Fitting a nanobody to Armadillo repeat-containing protein 1

The binder covers a largely helical surface of Armadillo repeat-containing protein 1, where small and hydrophobic residues lie among acidic and amide side chains. Every structure and outcome here comes from computation, and none from measurement.

The target sequence is: MASAESDALAVVTQLKELASDPMNRRAIVQDQGCLPGLILFLDHSNPQVVYAALLAIRYLAECRANREKLKEELGMMVSLQKVLDQAAGVCVRTLC

The starting binder is a nanobody with this sequence: DVQLQESGGGSVQAGGSLTLSCTASGLTSGKNIGGWYRQAPGKERELIATILSSGNALYKDSVQGRFIITRDNTGDNTKSTVTLQMNRLKPEDTAVYYCNTIDINGYRRTWGQGTRVTVSS

Backbone model:
């Protein structure tokens, strides 16, 4: 994992793995770095990074207590809309 | 660049305890996530404990209540030591244990070299 693109995928994949456990979801959203980091990954040029970030956010949203915090992150909503507007198929099929 | 050094592995009888340490250097920010993975023979590497940048600890069910992850925040922001206290060890805890660190702002994940833990029945 020597390239910056490879490192970004590794980081977001570990965050997604953490978010996949329902017991972790509240703590992840409350952490000062995790959610802002995931939102930045939604703007990444590699679609695999974007997809993993979307999955992580979807897992976090399954915890109802997180939904207001996720909404309050206005930058996240803008970044998600950009992905929907730009993606030609994969994102529409899975997360739209 | 971030470098990790693991220590503390070894052999112990079932019911015993071990402490693993992971010293990171070259960190670029204070927003780092520490993690411990393990890989048992013939199995995939699995994440078992995480310490978030907030200091919140997260555990896989199989180690919850037996393992304790902590982080020493003394010193400067470029260095950190993450510790895994492993109690009431079982033969199924036998694995190579790997620490990692995620520098979220630096977009980097770094792995330690691995340390072997053997738990005899």
């Amino acid at each position: 994992m020597a390239s910056a693109e490879s490192d970004a995928l590794a980081v977001v994949t570990q965050l997604k793995e953490l978010a996949s456990d329902p017991m972790n979801r509240r703590a992840i959203v409350q952490d000062q770095g995790c959610l802002p980091g995931l939102i930045l990954f939604l703007d990444h040029s590699n679609p695999q990074v974007v997809y993993a970030a979307l999955l992580a956010i979807r897992y976090l949203a399954e915890c109802r207590a997180n939904r207001e915090k996720l909404k309050e992150e206005l930058g996240m909503m803008v970044s998600l809309q950009k992905v929907l507007d730009q993606a030609a198929g994969v994102c529409v099929r899975t997360l739209c | 660049d971030v470098q990790l050094q693991e220590s503390g592995g070894g052999s112990v009888q079932a019911g015993g305890s071990l402490t693993l340490s992971c010293t990171a250097s070259g960190l670029t920010s204070g927003k780092n996530i520490g993690g411990w993975y393990r890989q048992a023979p013939g199995k995939e590497r699995e994440l078992i404990a995480t310490i978030l940048s907030s200091g919140n600890a997260l555990y896989k069910d199989s180690v919850q209540g037996r393992f304790i992850i902590t982080r020493d925040n003394t010193g400067d922001n470029t260095k950190s030591t993450v510790t895994l206290q492993m109690n009431r060890l079982k033969p199924e805890d036998t694995a190579v244990y790997y620490c990692n660190t995620i520098d979220i702002n630096g977009y980097r994940r770094t792995w330690g070299q691995g340390t072997r833990v053997t738990v005899s029945s």

Residues are numbered sequentially along each chain, without an antibody scheme. The binder's CDR3 loop lies over target Asp7, Ala10, Val11 and Gln14 and reaches Gly33 and Phe41. Its CDR2 loop meets target Leu18, Asn24, Ala27 and Asp31, while its framework rests on target Gln14, Glu17 and Leu18. Each step makes one or more swaps in the working design, meaning the best binder so far.

We begin with N105I in CDR3, where Asn105 has no lasting contact with the target. With this swap, the binder is predicted to grip the target less well, so Asn105 stays. Ile105 finds no partner either, but contacts shift elsewhere. Binder Lys31 takes over target Gly33 as binder Ile104 moves to target Gly37, and framework Tyr37 and Leu47 lose their packing against target Gln14 and Leu18, respectively. The swap may act indirectly, through the shape of the loop.

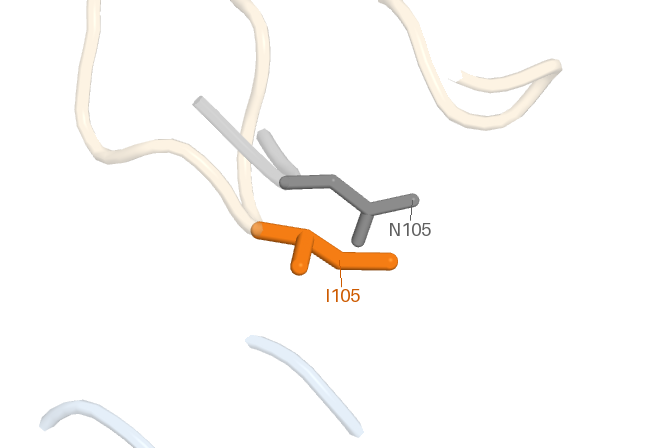
N105I has no target residue near enough to draw; close-ups show the old side chain in gray, the new one in orange and target residues in blue. In every panel, a dashed line is a polar contact in that particular model; the text counts only contacts that most of the models share.

The next swap, R108N, replaces a CDR3 arginine that forms a salt bridge with target Asp7. The variant is scored against the working design, and its predicted binding is far worse. Asn108 only grazes target Asp7 and Val11. A short, neutral amide probably lacks the reach and charge that suit this acidic spot.

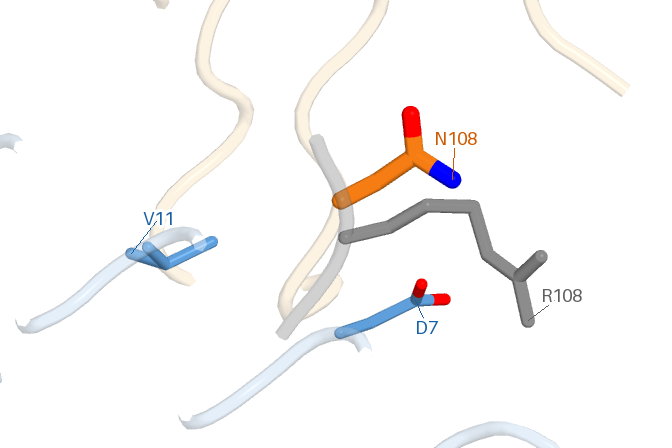
R108N is shown with target Asp7 and Val11.

N56Y and I104T come together. In CDR2, Asn56 brushes target Ala27, and in CDR3, Ile104 rests against target Gly33. Set against the working design, the variant is computed to bind far more weakly. It cannot be placed reliably on the target, so we have no new contacts to read. Either the added ring or the loss of hydrophobic surface could be responsible.

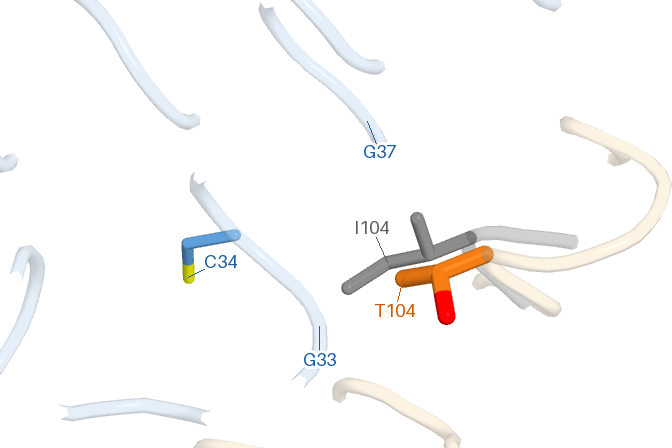
I104T is shown with target Gly33, Cys34 and Gly37.

Now two changes are made in CDR3, I104V and R109Y. Ile104 covers target Gly33, while Arg109 lies against target Ala10 and hydrogen-bonds to Gln14. The predicted outcome is a steep decline in binding, with no trustworthy model of the complex. Valine shortens one side chain, and tyrosine makes the other stiffer and neutral, but the pair does not tell us which matters more.

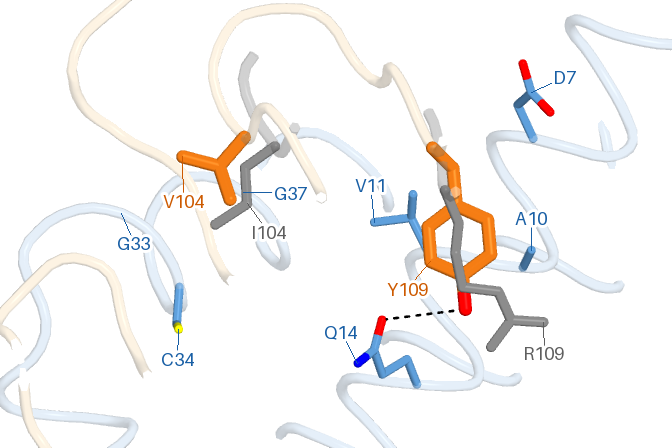
I104V and R109Y appear with target Asp7, Ala10, Val11, Gln14, Gly33, Cys34 and Gly37.

N100G removes a CDR3 side chain that hydrogen-bonds to target Gln14. Modeling suggests that the binder loses a great deal of affinity. Gly100 keeps no stable contact with the target. Amides pair well because each can donate and accept hydrogen bonds, so the lost bond is the likely cause, although glycine may also loosen the base of the loop.

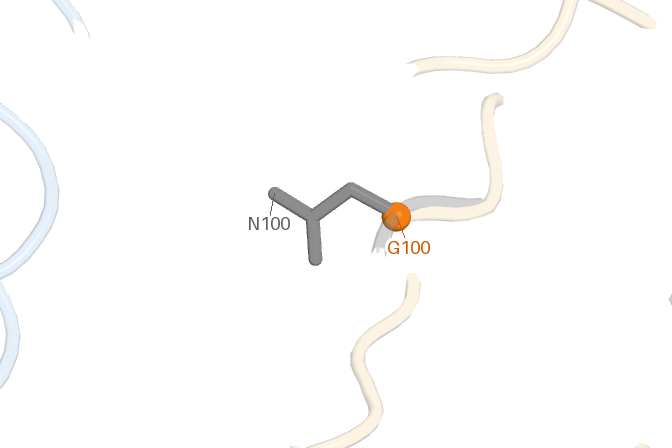
N100G is shown with the old binder laid onto the new pose and no target residue close enough to draw.

The next step pairs S53T with N56T in CDR2. Ser53 hydrogen-bonds to target Asp31 through its backbone and side chain, and Asn56 lightly touches target Ala27. In the computational screen, the pair is predicted to strengthen binding, and both swaps enter the working design. The threonines keep the same contacts, while binder Ile104 stops packing against target Gly33, so the contacts do not explain the gain. Branched side chains may steady the loop, but neither swap can be credited alone.

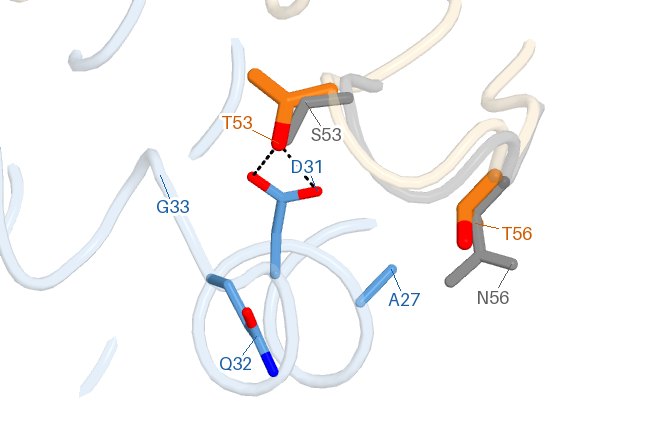
S53T and N56T appear with target Ala27, Asp31, Gln32 and Gly33.

R108G returns to binder Arg108, which in the new working design only skims target Asp7 and Val11. With glycine here, the binder is expected to hold the target far less well, and no dependable pose emerges. Such light contacts do not account for so large a loss. Taken with R108N, it suggests that arginine supplies longer-range attraction to the acidic surface or supports the shape of CDR3.

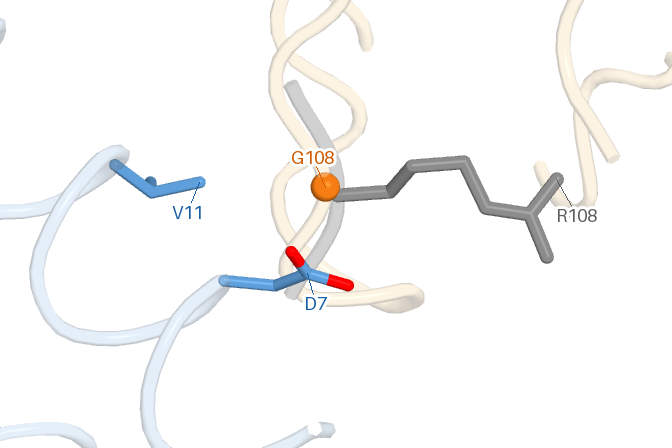
R108G is shown with target Asp7 and Val11.

S54N alters a CDR2 serine whose backbone and hydroxyl both hydrogen-bond to target Asp31. Scored against the working design, the variant is predicted to bind better, and the swap is carried forward. Asn54 keeps only the backbone bond, while its neighbor Thr53 now also packs against target Asp31. A closer fit of the loop around the aspartate may outweigh the lost side-chain bond.

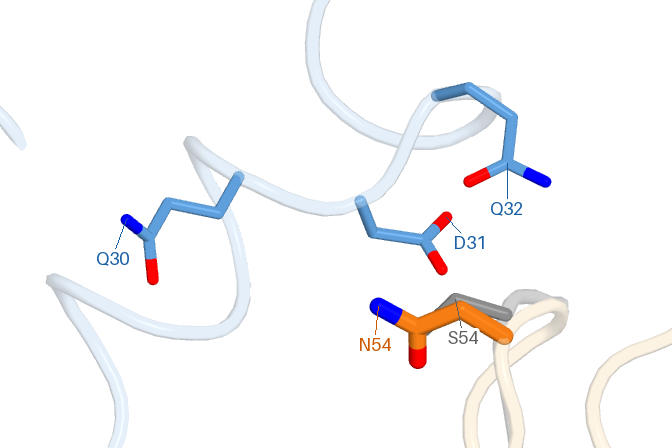
S54N is shown with target Gln30, Asp31 and Gln32.

I102V and R109E both fall in CDR3. Ile102 sits against target Val11 and Gln14, and Arg109 contacts target Ala10 and Gln14. When the variant is set against the working design, its modeled binding is far inferior. Val102 keeps the same partners, but Glu109 loses the hydrogen bond and hardly reaches the helix. Framework Tyr37 and Leu47 also lose their packing against target Gln14 and Glu17, respectively. Binder Thr53 gains a hydrogen bond to the backbone of target Gly33, and binder Arg108 regains its salt bridge to target Asp7, yet these do not compensate. Reversing a charge near an acidic surface is a plausible cause, though the valine may contribute.

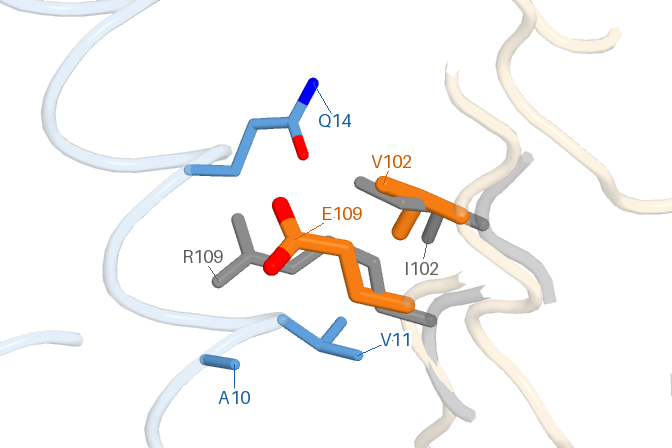
I102V and R109E appear with target Ala10, Val11 and Gln14.

Next, two changes introduce aromatic rings, L58F and I102F. Leu58 in CDR2 leans on target Asn24, and Ile102 in CDR3 on target Val11 and Gln14. The computed outcome is a sharp decline in binding, and the binder's placement becomes uncertain. One or both rings may be too bulky to sit against these helices.

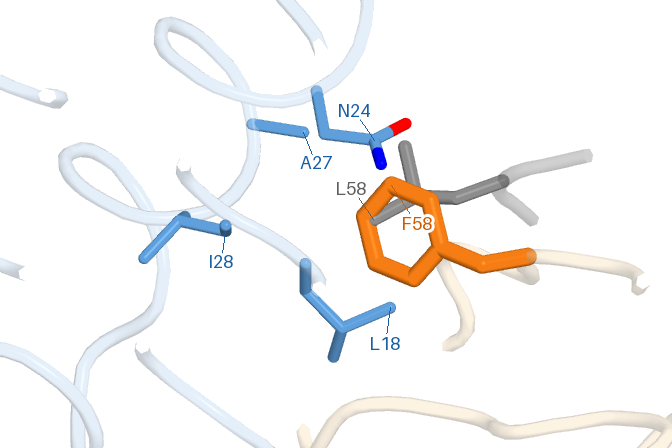
L58F is shown with target Leu18, Asn24, Ala27 and Ile28.

I33T takes us to CDR1, where Ile33 makes only glancing contact with target Leu15 and Cys34. Modeling suggests that the binder loses affinity. Thr33 still grazes target Cys34 but no longer reaches Leu15. These target side chains are fairly nonpolar, so a smaller residue bearing a hydroxyl probably suits them less well.

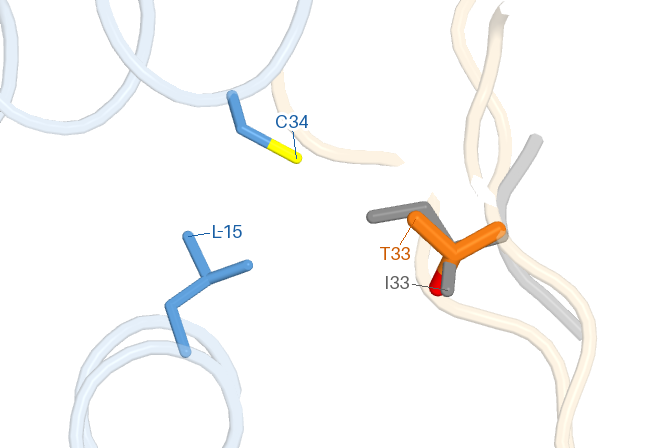
I33T is shown with target Leu15 and Cys34.

Also in CDR1, G30K puts a long, positive side chain on Gly30, which has no regular contact with the target. In the screen, the swap is predicted to leave binding about the same, and the working design keeps glycine. Lys30 makes no lasting contact either. It presumably faces solvent, where its charge adds little.

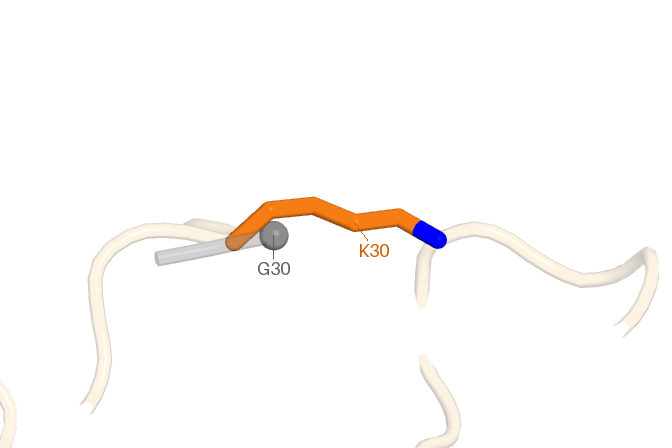
G30K is shown with no target residue near enough to draw.

L52R changes a CDR2 leucine that nestles against target Ala27 and Asp31. With arginine here, the binder is predicted to grip far more weakly, and it finds no convincing position on the target. The nearby aspartate might seem to invite a positive charge, but the site probably needs compact, nonpolar packing.

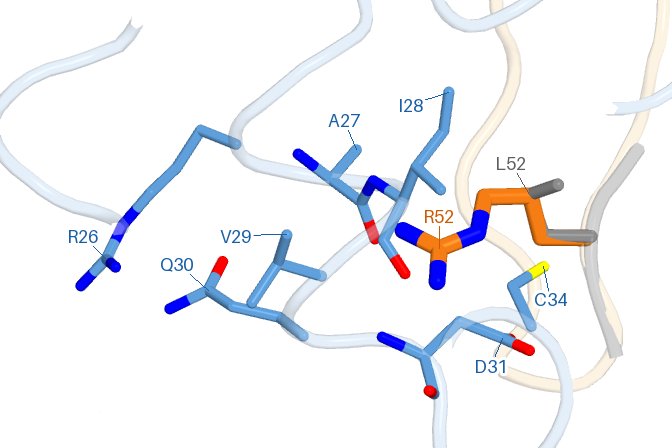
L52R, laid onto the earlier design's pose, appears with target Arg26, Ala27, Ile28, Val29, Gln30, Asp31 and Cys34.

L52F replaces the same leucine, over target Ala27 and Asp31, with an aromatic residue. The variant is scored against the working design, and its computed binding is far worse. Phe52 packs against target Asn24, Ala27 and Ile28, and binder Ile33 and Arg109 gain packing against target Cys34 and Gln14. Meanwhile binder Tyr37, Leu47 and Thr50 lose theirs against target Gln14, Glu17 and Leu18, respectively. The ring seems to tilt the binder away from its framework contacts, which suggests that size and shape matter here as well as hydrophobicity.

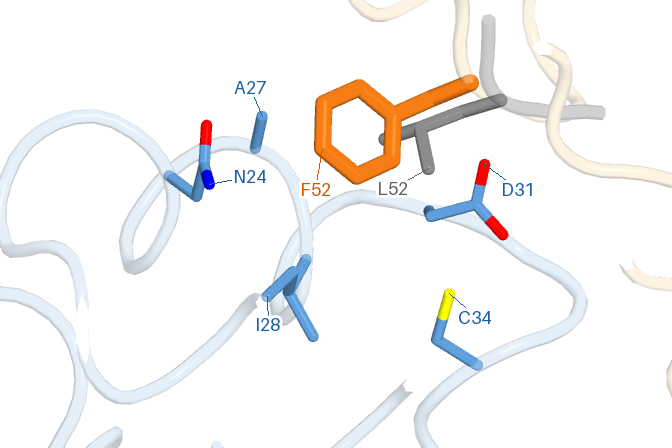
L52F is shown with target Asn24, Ala27, Ile28, Asp31 and Cys34.

L58A trims the CDR2 leucine that rests on target Asn24 to a methyl group. Set against the working design, the variant has far inferior predicted binding. The modeled complex is too uncertain to supply contacts, but alanine probably leaves a gap where leucine meets the helix.

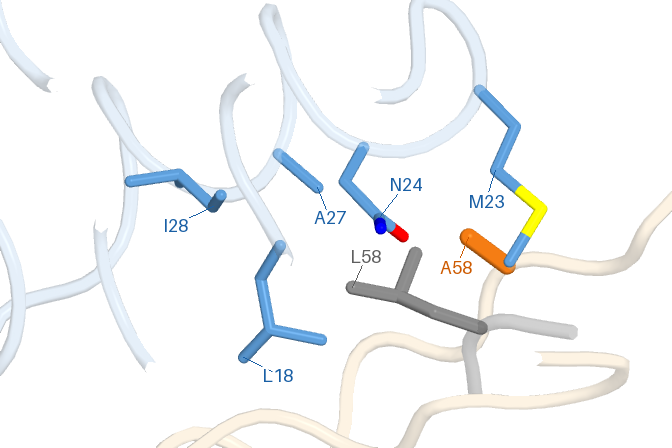
L58A is shown with target Leu18, Met23, Asn24, Ala27 and Ile28.

Another step makes changes in two loops, L52K and R109Y. Binder Leu52 covers target Ala27 and Asp31, and binder Arg109 lies on target Ala10 and bonds to Gln14. The predicted outcome is a large decline in binding, with no reliable pose. Both swaps echo earlier losses, a long positive residue at position 52 and tyrosine at 109, but their shares cannot be separated.

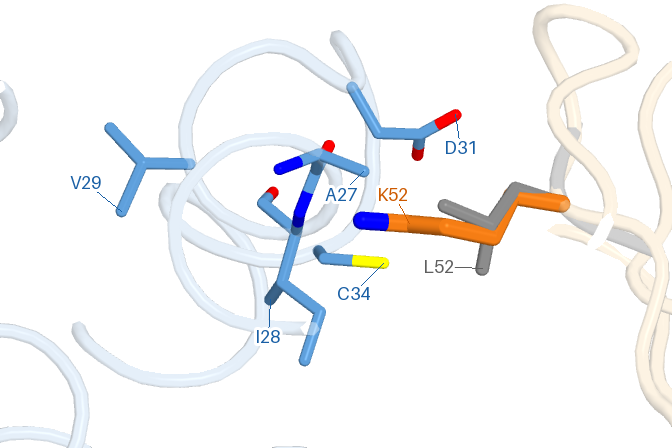
L52K, laid onto the earlier design's pose, appears with target Ala27, Ile28, Val29, Asp31 and Cys34.

The best design overall carries S53T, S54N and N56T, all in CDR2. It is predicted to bind better than the starting nanobody, and its interface is modeled with moderate confidence.

Its sequence is: DVQLQESGGGSVQAGGSLTLSCTASGLTSGKNIGGWYRQAPGKERELIATILTNGTALYKDSVQGRFIITRDNTGDNTKSTVTLQMNRLKPEDTAVYYCNTIDINGYRRTWGQGTRVTVSS

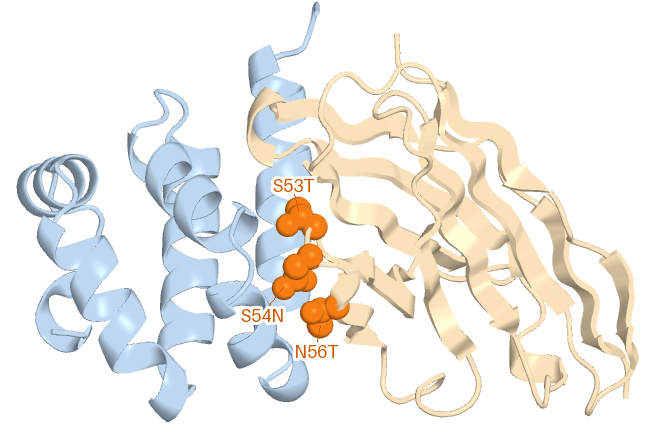
The whole final complex shows the target in pale blue, the binder in pale orange and the side chains changed by S53T, S54N and N56T as orange spheres.

What does this target want from a binder? The predictions favor a CDR2 that fits closely around target Asp31, with backbone hydrogen bonds from Thr53 and Asn54, a hydroxyl at position 53 and Thr56 alongside. They favor leucine at binder position 52, over target Ala27, and at 58, over target Asn24. Hydrophobic isoleucine also fares better than threonine at binder position 33.

On target Gln14, the favored design brings together hydrogen bonds from binder Tyr37, Asn100 and Arg109, with Ile102 packed beside them. Of these, only the amide at position 100 is supported by a swap made alone. Binder Leu47 and Thr50 cover target Leu18, binder Ile104 meets target Cys34, and binder Tyr107 lies on target Ala8 and Phe41, though their individual importance is untested. The predictions also favor keeping binder Arg108 and Asn105, despite little direct contact.

They count against long, charged or aromatic residues at binder position 52, and against shrinking the side chains at 58, 100 or 108. Every paired swap involving 102, 104 or 109 is also predicted to weaken binding greatly, so the safer choice is to keep the two isoleucines and the arginine there, and to avoid gaining a local contact at the expense of the framework's hold on the target.